# Design review: a helical minibinder for a DUF5071 protein

The site on this DUF5071 domain-containing protein from Planococcaceae posed a mixed chemical problem. Its helices and loops placed aliphatic side chains and prolines beside tyrosines, histidines and exposed backbone, so a binder had to cover nonpolar surface without stranding polar groups that would otherwise hydrogen-bond to water.

Target sequence: MNDRTLNTYIHELHWHLPKETQQEAIDYLIDHAPLNDLGKLFELANKPHWQNCMKVVEAIGYPYNIAAFPKMVELFQDMNWPGAREAVEYFKTLHKHIVVPFIEAGGKQAMKENDDQWLWFLYTVCEQLQLERTHFYAGTIFDELVRIYKRDE

Starting binder, with 68 residues in three helices: MREEQAELIAGFLASILEILKKDGSRPSPEEKAAFRRVLKKFADDTSGSTESVRSFVDDMKAILAKRQ

Co-folded model of the target and the binder:
């Protein structure tokens, strides 16, 4: 599937379009979105599409959907963004060992960008996922989340 | 040990991405059911042991290997 075809169906995920149009796009993307580059659903989309992007990712199912996980963590930059709560709820269905590497990668990126808001929200996501320092492979990342959260609470 | 668990998970994630590059076909209903069973078994094992993580990785890889 080329980017033009994918982009056409992604645009049909817009939550203001008729429900039948949205559902046809969801069904198509479940069957045809490129699994090795699934994060493209979010990259080629905007906020009004992201909730439906999450429906596609969830329906594809683990482990075929893992290429989307870094983009799902990017939604945690602001927990008011569409799809962010859906991404947290989906991660709750997965084991902590599966989710933690992606949270760590997001934390690393947020620190590199000096994105303290993203770090702050990542801590709140850790609370919702019941993640503690002992679940982290790189505990210093968790320590930085705690530091930023406590500083700004 | 936490370092060994991290290596097992990282290797597994790399394997998945490599497999999906070669074969992006959608899972059959049988594959989906197999993955659900392995995920539930892993979730039910609260030990957090390296052996539990290794068993999970091995079971998941075995299902994925059948795609080829």
């Amino acid at each position: 599937m080329n980017d033009r075809t994918l982009n056409t169906y992604i645009h049909e995920l817009h939550w203001h379009l008729p429900k039948e149009t949205q559902q046809e796009a969801i069904d198509y993307l479940i069957d045809h979105a490129p699994l090795n580059d699934l994060g493209k659903l979010f990259e080629l989309a905007n906020k009004p599409h992201w909730q439906n992007c999450m429906k596609v990712v969830e329906a594809i199912g683990y482990p075929y959907n893992i290429a989307a996980f870094p983009k799902m963590v990017e939604l945690f930059q602001d927990m008011n963004w569409p799809g962010a709560r859906e991404a947290v709820e989906y991660f709750k269905t997965l084991h902590k060992h599966i989710v933690v590497p992606f949270i760590e990668a997001g934390g690393k990126q947020a620190m590199k960008e000096n994105d303290d808001q993203w770090l702050w929200f990542l801590y709140t996501v850790c609370e919702q996922l019941q993640l503690e320092r002992t679940h982290f492979y790189a505990g210093t990342i968790f320590d930085e989340l705690v530091r930023i959260y406590k500083r700004d609470e | 040990m936490r370092e060994e668990q991290a290596e097992l998970i990282a290797g597994f994630l790399a394997s998945i991405l490599e497999i999906l590059k070669k074969d992006g076909s959608r899972p059959s209903p049988e594959e989906k059911a197999a993955f659900r069973r392995v995920l539930k078994k892993f979730a039910d094992d609260t030990s957090g042991s390296t052996e539990s993580v290794r068993s999970f990785v091995d079971d998941m890889k075995a299902i994925l290997a059948k795609r080829q």

However plausible they seem, all structures and binding effects here were computed, not measured. Each candidate was made from, and compared with, the parent sequence, meaning the best design up to that point. All mutations were in the binder.

## Helix 3 against target His97 and Tyr64

Val53 to Trp was predicted to destabilize the complex severely. Both side chains lay against target His97, but with tryptophan present, binder Phe42 lost its contact with that histidine. The bulky indole may have crowded this corner, although so small a change in contacts did not explain the size of the penalty.

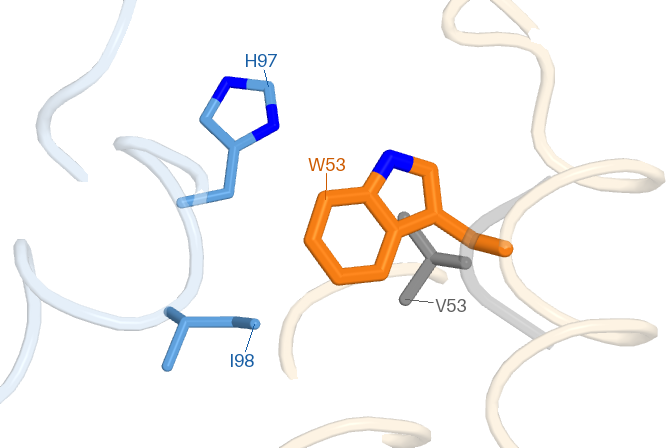
Val53 to Trp beside target His97 and Ile98, with the old side chain in gray, the new one in orange and target residues in blue. Only one of the repeated predictions is pictured each time, with dashes for its possible hydrogen bonds; the text follows the consensus of the predictions, so the two can differ.

Arg67 to Lys made no appreciable difference in silico. Lysine still rested on target Tyr64, but the hydrogen bonds to that tyrosine from position 67 and binder Glu31 both disappeared, suggesting that they contributed little. Arginine was retained.

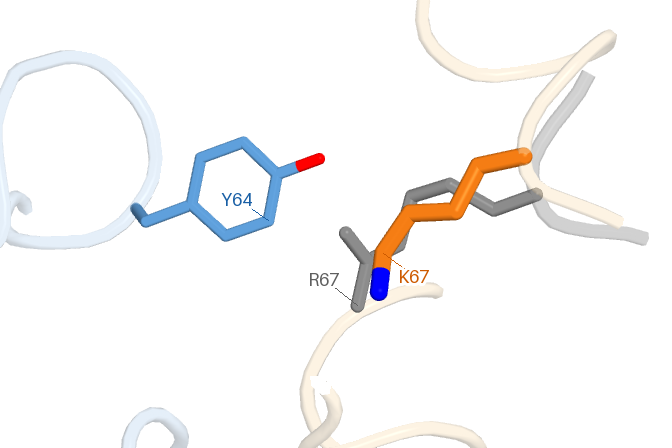
Arg67 to Lys beside target Tyr64.

## The loop between helices 1 and 2

Arg26 to Ala underperformed by a wide margin in silico. Arginine had hydrogen-bonded to the backbone of target Leu29, Ile30, Asp31 and Ala33 while lying along Asp31, His32 and Leu35. Alanine only grazed the patch. A target helix ends here, and such ends expose carbonyl oxygens that suit a positively charged hydrogen-bond donor. Losing that cap was the likely cost.

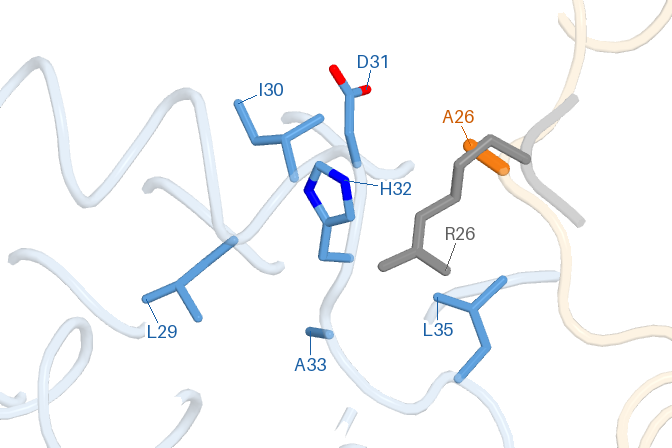
Arg26 to Ala with target Leu29 through Ala33 and Leu35.

Arg26 to Glu was also predicted to be strongly destabilizing. The binder could not be placed reliably, so its new contacts were unknown. A carboxylate cannot donate hydrogen bonds to carbonyls and would tend to repel target Asp31, which fitted the same reading of arginine's role.

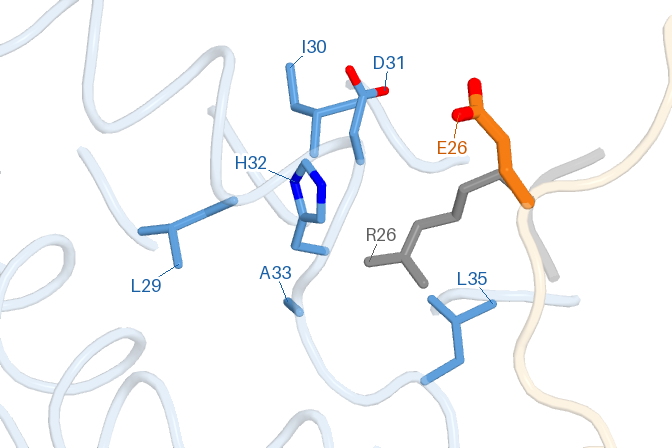
Arg26 to Glu with target Leu29 through Ala33 and Leu35.

## The nonpolar face of the bundle

Phe42 to Val with Phe56 to Arg fell far below the parent sequence in silico. Phe42 had leaned on target His95 and His97, and Phe56 on target Ile98, whereas neither replacement kept a consistent contact. Binder Met60 also left target Tyr62 and Pro63. Lost nonpolar coverage was a plausible cause, but the blame could not be divided between the mutations.

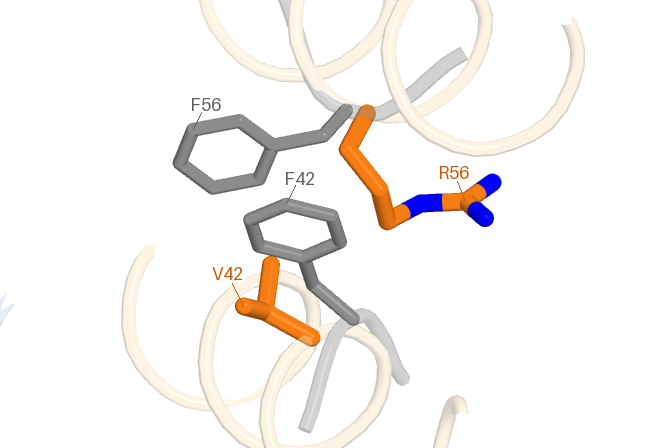
Phe42 to Val and Phe56 to Arg, with the old binder laid onto the new pose and no target residue near enough to draw.

Asp45 to Glu with Leu64 to Arg was predicted to destabilize the complex greatly, and no trustworthy bound arrangement emerged. Asp45 had sat in a loop with no lasting target contact, while Leu64 had touched target Tyr64. Putting a charge at that nonpolar contact seemed the likelier cause, though neither mutation was tested alone.

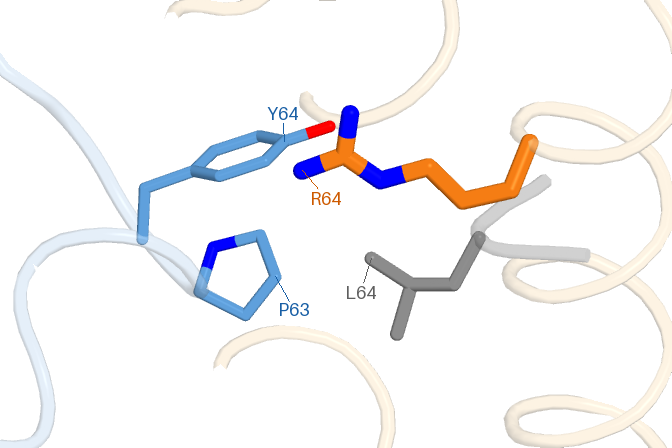
Leu64 to Arg near target Pro63 and Tyr64, with the variant laid onto the earlier design's pose.

Phe35 to Trp, in helix 2, left predicted stability about level. Tryptophan kept the contacts with target Pro63 and Tyr64 and added a hydrogen bond to the latter. However, binder Arg67 lost its own bond to that tyrosine, and binder Met60 lost its target contacts. Gains and losses may have cancelled, and the starting design remained the parent sequence.

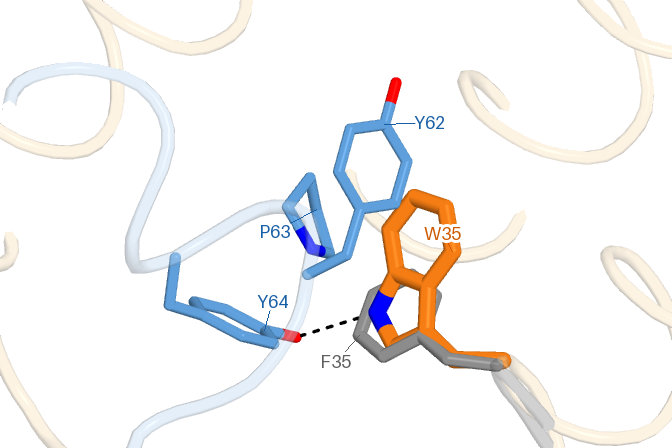
Phe35 to Trp with target Tyr62, Pro63 and Tyr64.

Ile16 to Val, in helix 1, outperformed the parent sequence in silico and was carried forward. Although a carbon smaller, valine still met target Pro63 and Ile66. Binder Phe12, Leu13 and Leu39 gained contacts with target Pro63, Ile66 and Leu94, respectively, while binder Glu31, Phe42 and Met60 gave up some of theirs. The smaller side chain may have let helix 1 settle more closely.

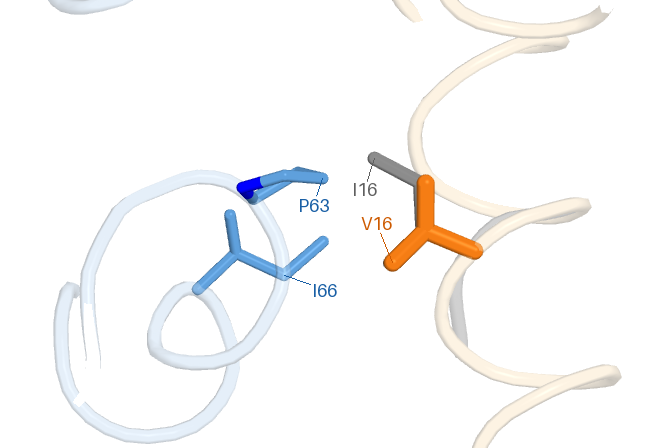
Ile16 to Val with target Pro63 and Ile66.

Leu39 to Tyr, in helix 2, was predicted to destabilize the complex. Tyrosine preserved leucine's contacts with target Tyr62 and Leu94 and reached His95, hydrogen-bonding to its backbone. Elsewhere, binder Met1 lost its contact with target Val100 and its backbone hydrogen bonds to target Thr134 and Phe136. The larger ring may have shifted the binder, buying local contacts at the expense of distant ones.

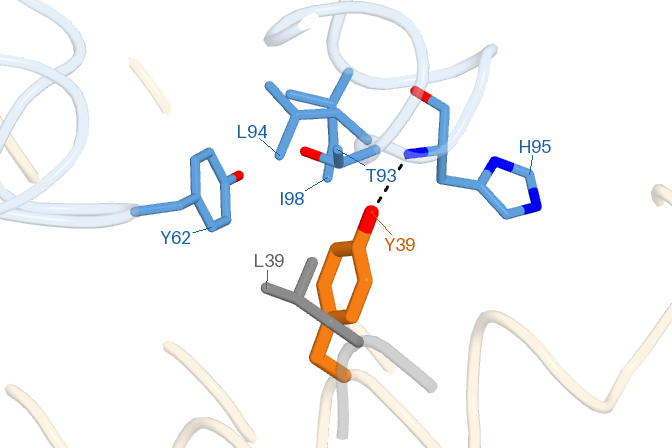
Leu39 to Tyr with target Tyr62, Thr93, Leu94, His95 and Ile98.

## The binder's N-terminus

Arg2 to Thr was predicted to stabilize the complex and joined the parent sequence. Both residues only brushed target Tyr137, so the contacts did not explain the gain. Threonine often favors the start of a helix, which offered one possible reason.

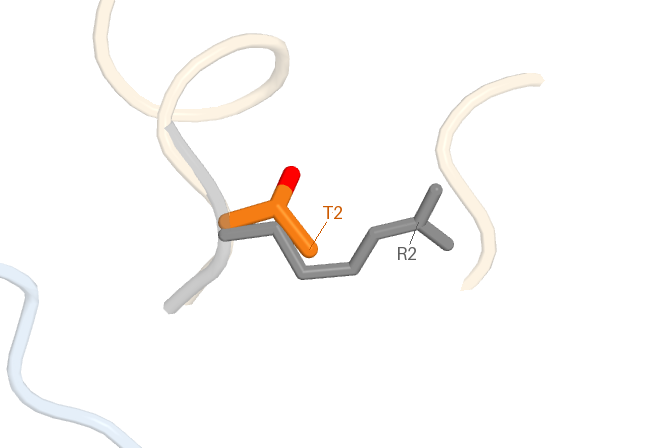
Arg2 to Thr, with no target residue near enough to draw.

Met1 to Tyr performed on a par with the parent sequence in silico and was not kept. Like methionine, tyrosine touched target His97 and Tyr137 and bonded backbone to backbone with Thr134. It exchanged target Val100 for Lys96 and His135 and added a backbone bond to Phe136. Main-chain pairing needs no particular side chain, which may explain the tolerance.

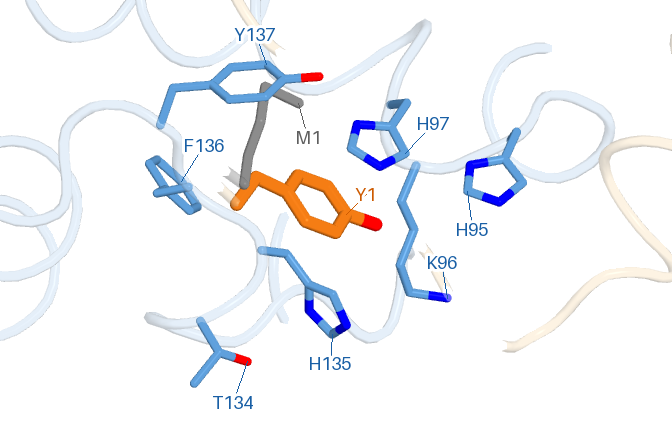
Met1 to Tyr with target His95 through His97 and Thr134 through Tyr137.

## Around target Tyr62 and Tyr64

Lys32 to Val, in helix 2, was computed to be neutral. Lysine had hydrogen-bonded to the backbone of target Ala59, and valine found no regular partner. A bond from a flexible lysine may barely repay the cost of ordering it and displacing water. The parent sequence stayed as it was.

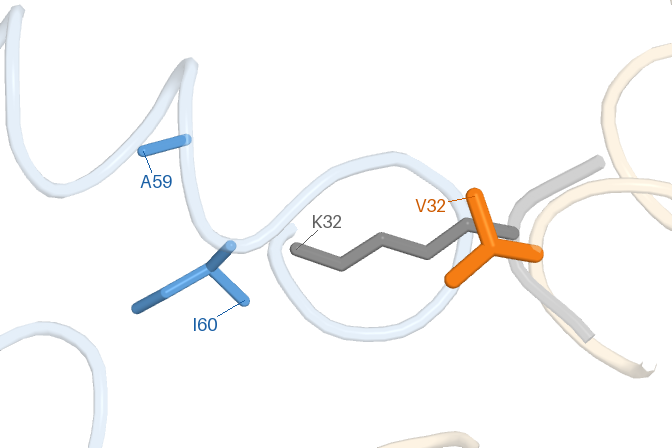
Lys32 to Val near target Ala59 and Ile60.

Arg67 to Phe had little predicted effect and was set aside. Phenylalanine gave up arginine's packing and hydrogen bond with target Tyr64, while binder Glu31 took up both roles. Together with the lysine candidate, this suggested that the tyrosine did not depend on position 67.

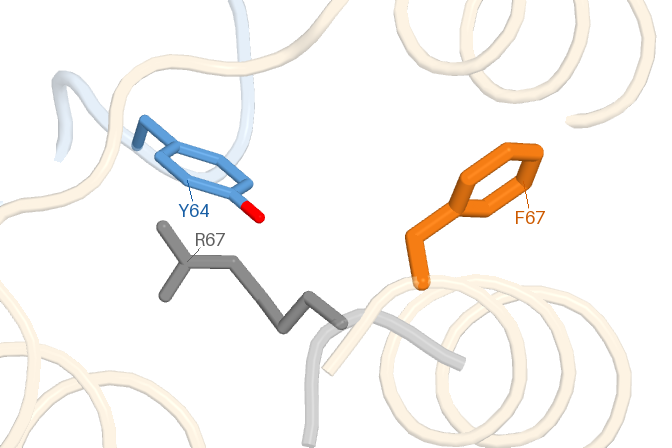
Arg67 to Phe beside target Tyr64.

Leu13 to His with Phe35 to Val outperformed the parent sequence in silico, and both mutations were carried forward. Histidine kept leucine's contacts with target Ile66 and Phe102, and it also lay against target Tyr62 and hydrogen-bonded to it. Val35 held on to target Tyr64 but released Pro63, which binder Met60 now reached. Binder Glu31 replaced Arg67 at target Tyr64. A ring able both to pack and to hydrogen-bond plausibly suited this partly polar patch, but neither mutation could be credited alone.

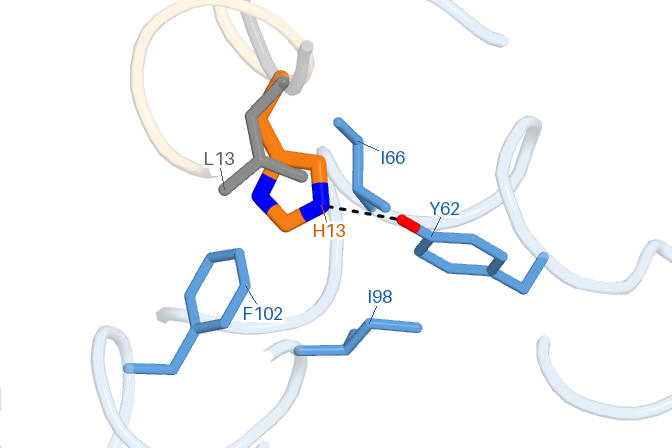
Leu13 to His with target Tyr62, Ile66, Ile98 and Phe102.

## The flanks of the interface

Ala6 to Glu with Ile9 to Leu, both in helix 1, roughly matched the parent sequence in silico and was not adopted. Glutamate kept alanine's contact with target Tyr137 and added Pro101, but approached the like charge of target Glu104. Leucine sat against target His97, which isoleucine had only skimmed. Repulsion may have offset the extra packing.

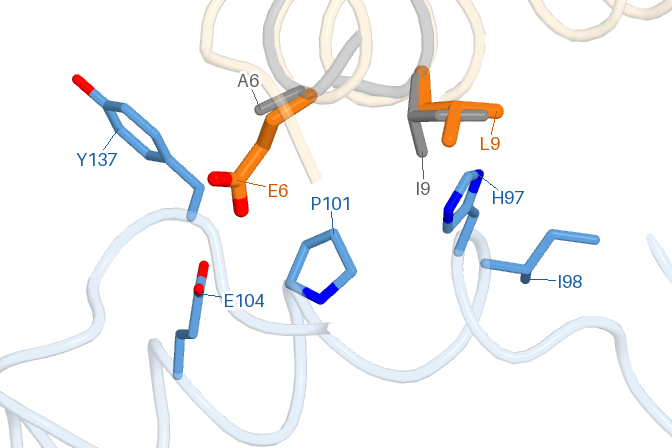
Ala6 to Glu and Ile9 to Leu with target His97, Ile98, Pro101, Glu104 and Tyr137.

Ser28 to Arg was predicted neither to stabilize nor to destabilize the complex. Neither side chain engaged the target consistently from this loop, so the new charge apparently had no partner. Serine stayed.

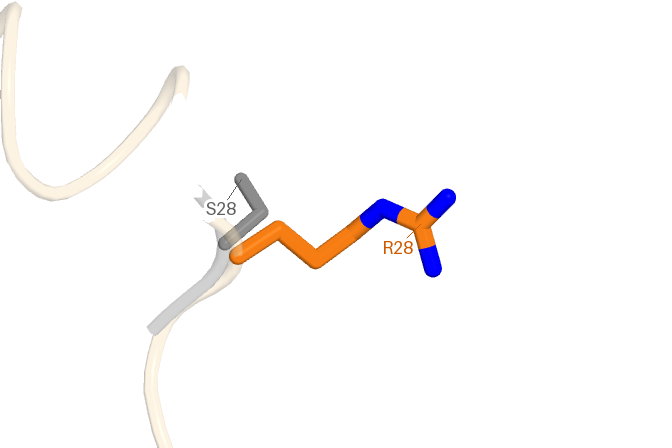
Ser28 to Arg, with no target residue near enough to draw.

Leu17 to Ser, in helix 1, came out about even in silico. Leucine had covered target Ile66 and Ala67, whereas serine scarcely reached Ile66. The contacts did not explain why this loss was tolerated, and leucine was retained.

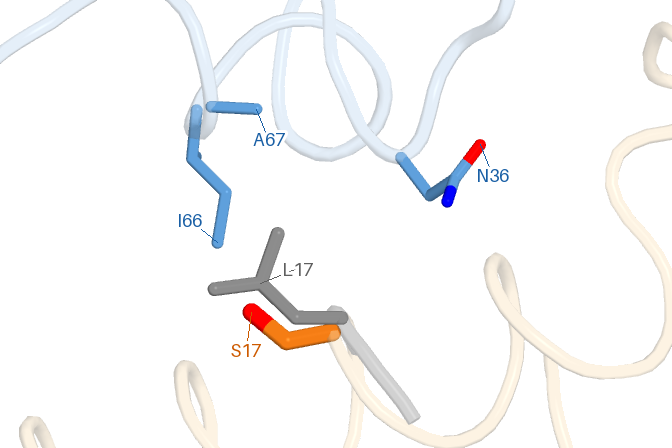
Leu17 to Ser with target Asn36, Ile66 and Ala67.

With Phe42 to Leu, in helix 2, predicted stability was essentially unchanged. Leucine met target His95 just as phenylalanine had, suggesting that a sizeable nonpolar group sufficed without an aromatic ring. The mutation was not carried forward.

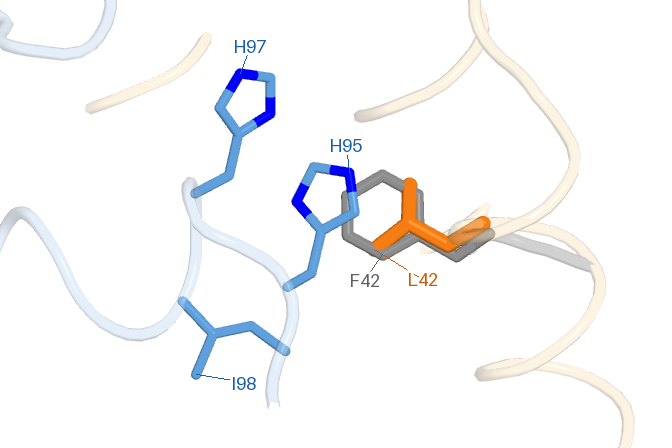
Phe42 to Leu with target His95, His97 and Ile98.

Gly24 to Lys, in the loop after helix 1, brought no clear change in silico and was left out. Glycine had made only glancing contact with target Leu35, while lysine hydrogen-bonded to target Asn36. As at position 32, a lysine hydrogen bond seemed to be worth little.

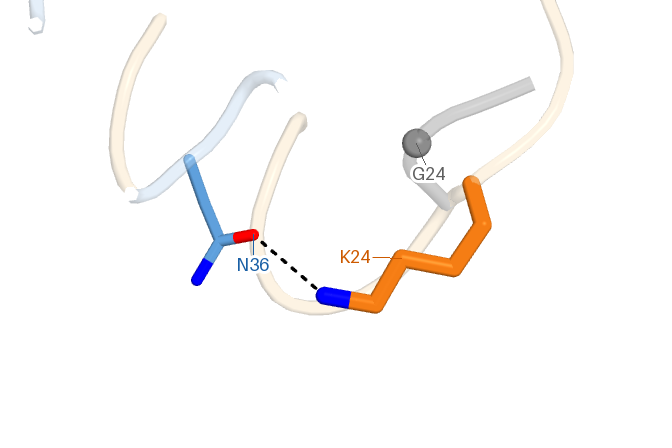
Gly24 to Lys beside target Asn36.

## The interface as a whole

The best design combined Arg2 to Thr, Leu13 to His, Ile16 to Val and Phe35 to Val. It far outperformed the starting binder in silico, and its interface was predicted with confidence.

Final sequence: MTEEQAELIAGFHASVLEILKKDGSRPSPEEKAAVRRVLKKFADDTSGSTESVRSFVDDMKAILAKRQ

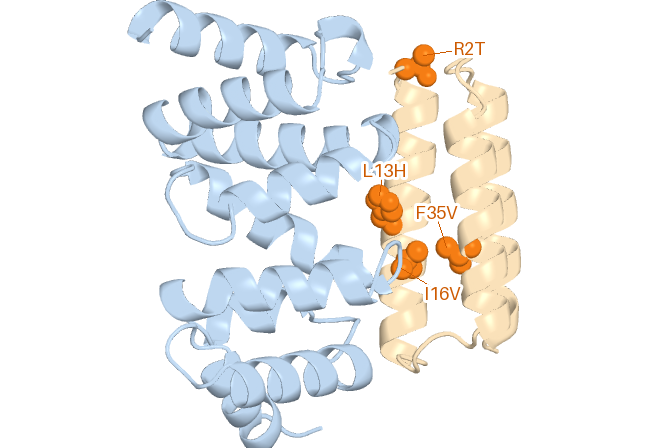
The final complex, with the target in pale blue, the binder in pale orange and side chains that differ from the start as orange spheres.

The predictions favored arginine at binder position 26, donating hydrogen bonds to the target backbone between Leu29 and Ala33. Along helix 1, they favored a compact valine at 16 against target Pro63 and Ile66. Histidine at 13, bonded to target Tyr62, was favored in combination with valine at 35. Nonpolar binder side chains completed the modelled face: Phe12, Leu39 and Met60 around target Tyr62 and Pro63, phenylalanine or leucine at 42 on target His95, Phe56 on target Ile98, and Leu64 on target Tyr64. At the binder's N-terminus, threonine was preferred to arginine at 2, next to a backbone pairing with target Thr134.

Extra hydrogen bonds at the flanks offered little predicted benefit. The predictions argued against alanine or glutamate at binder position 26, against large aromatics at 39 and 53, and, less certainly because those mutations came in pairs, against arginine in place of the nonpolar residues at 56 and 64.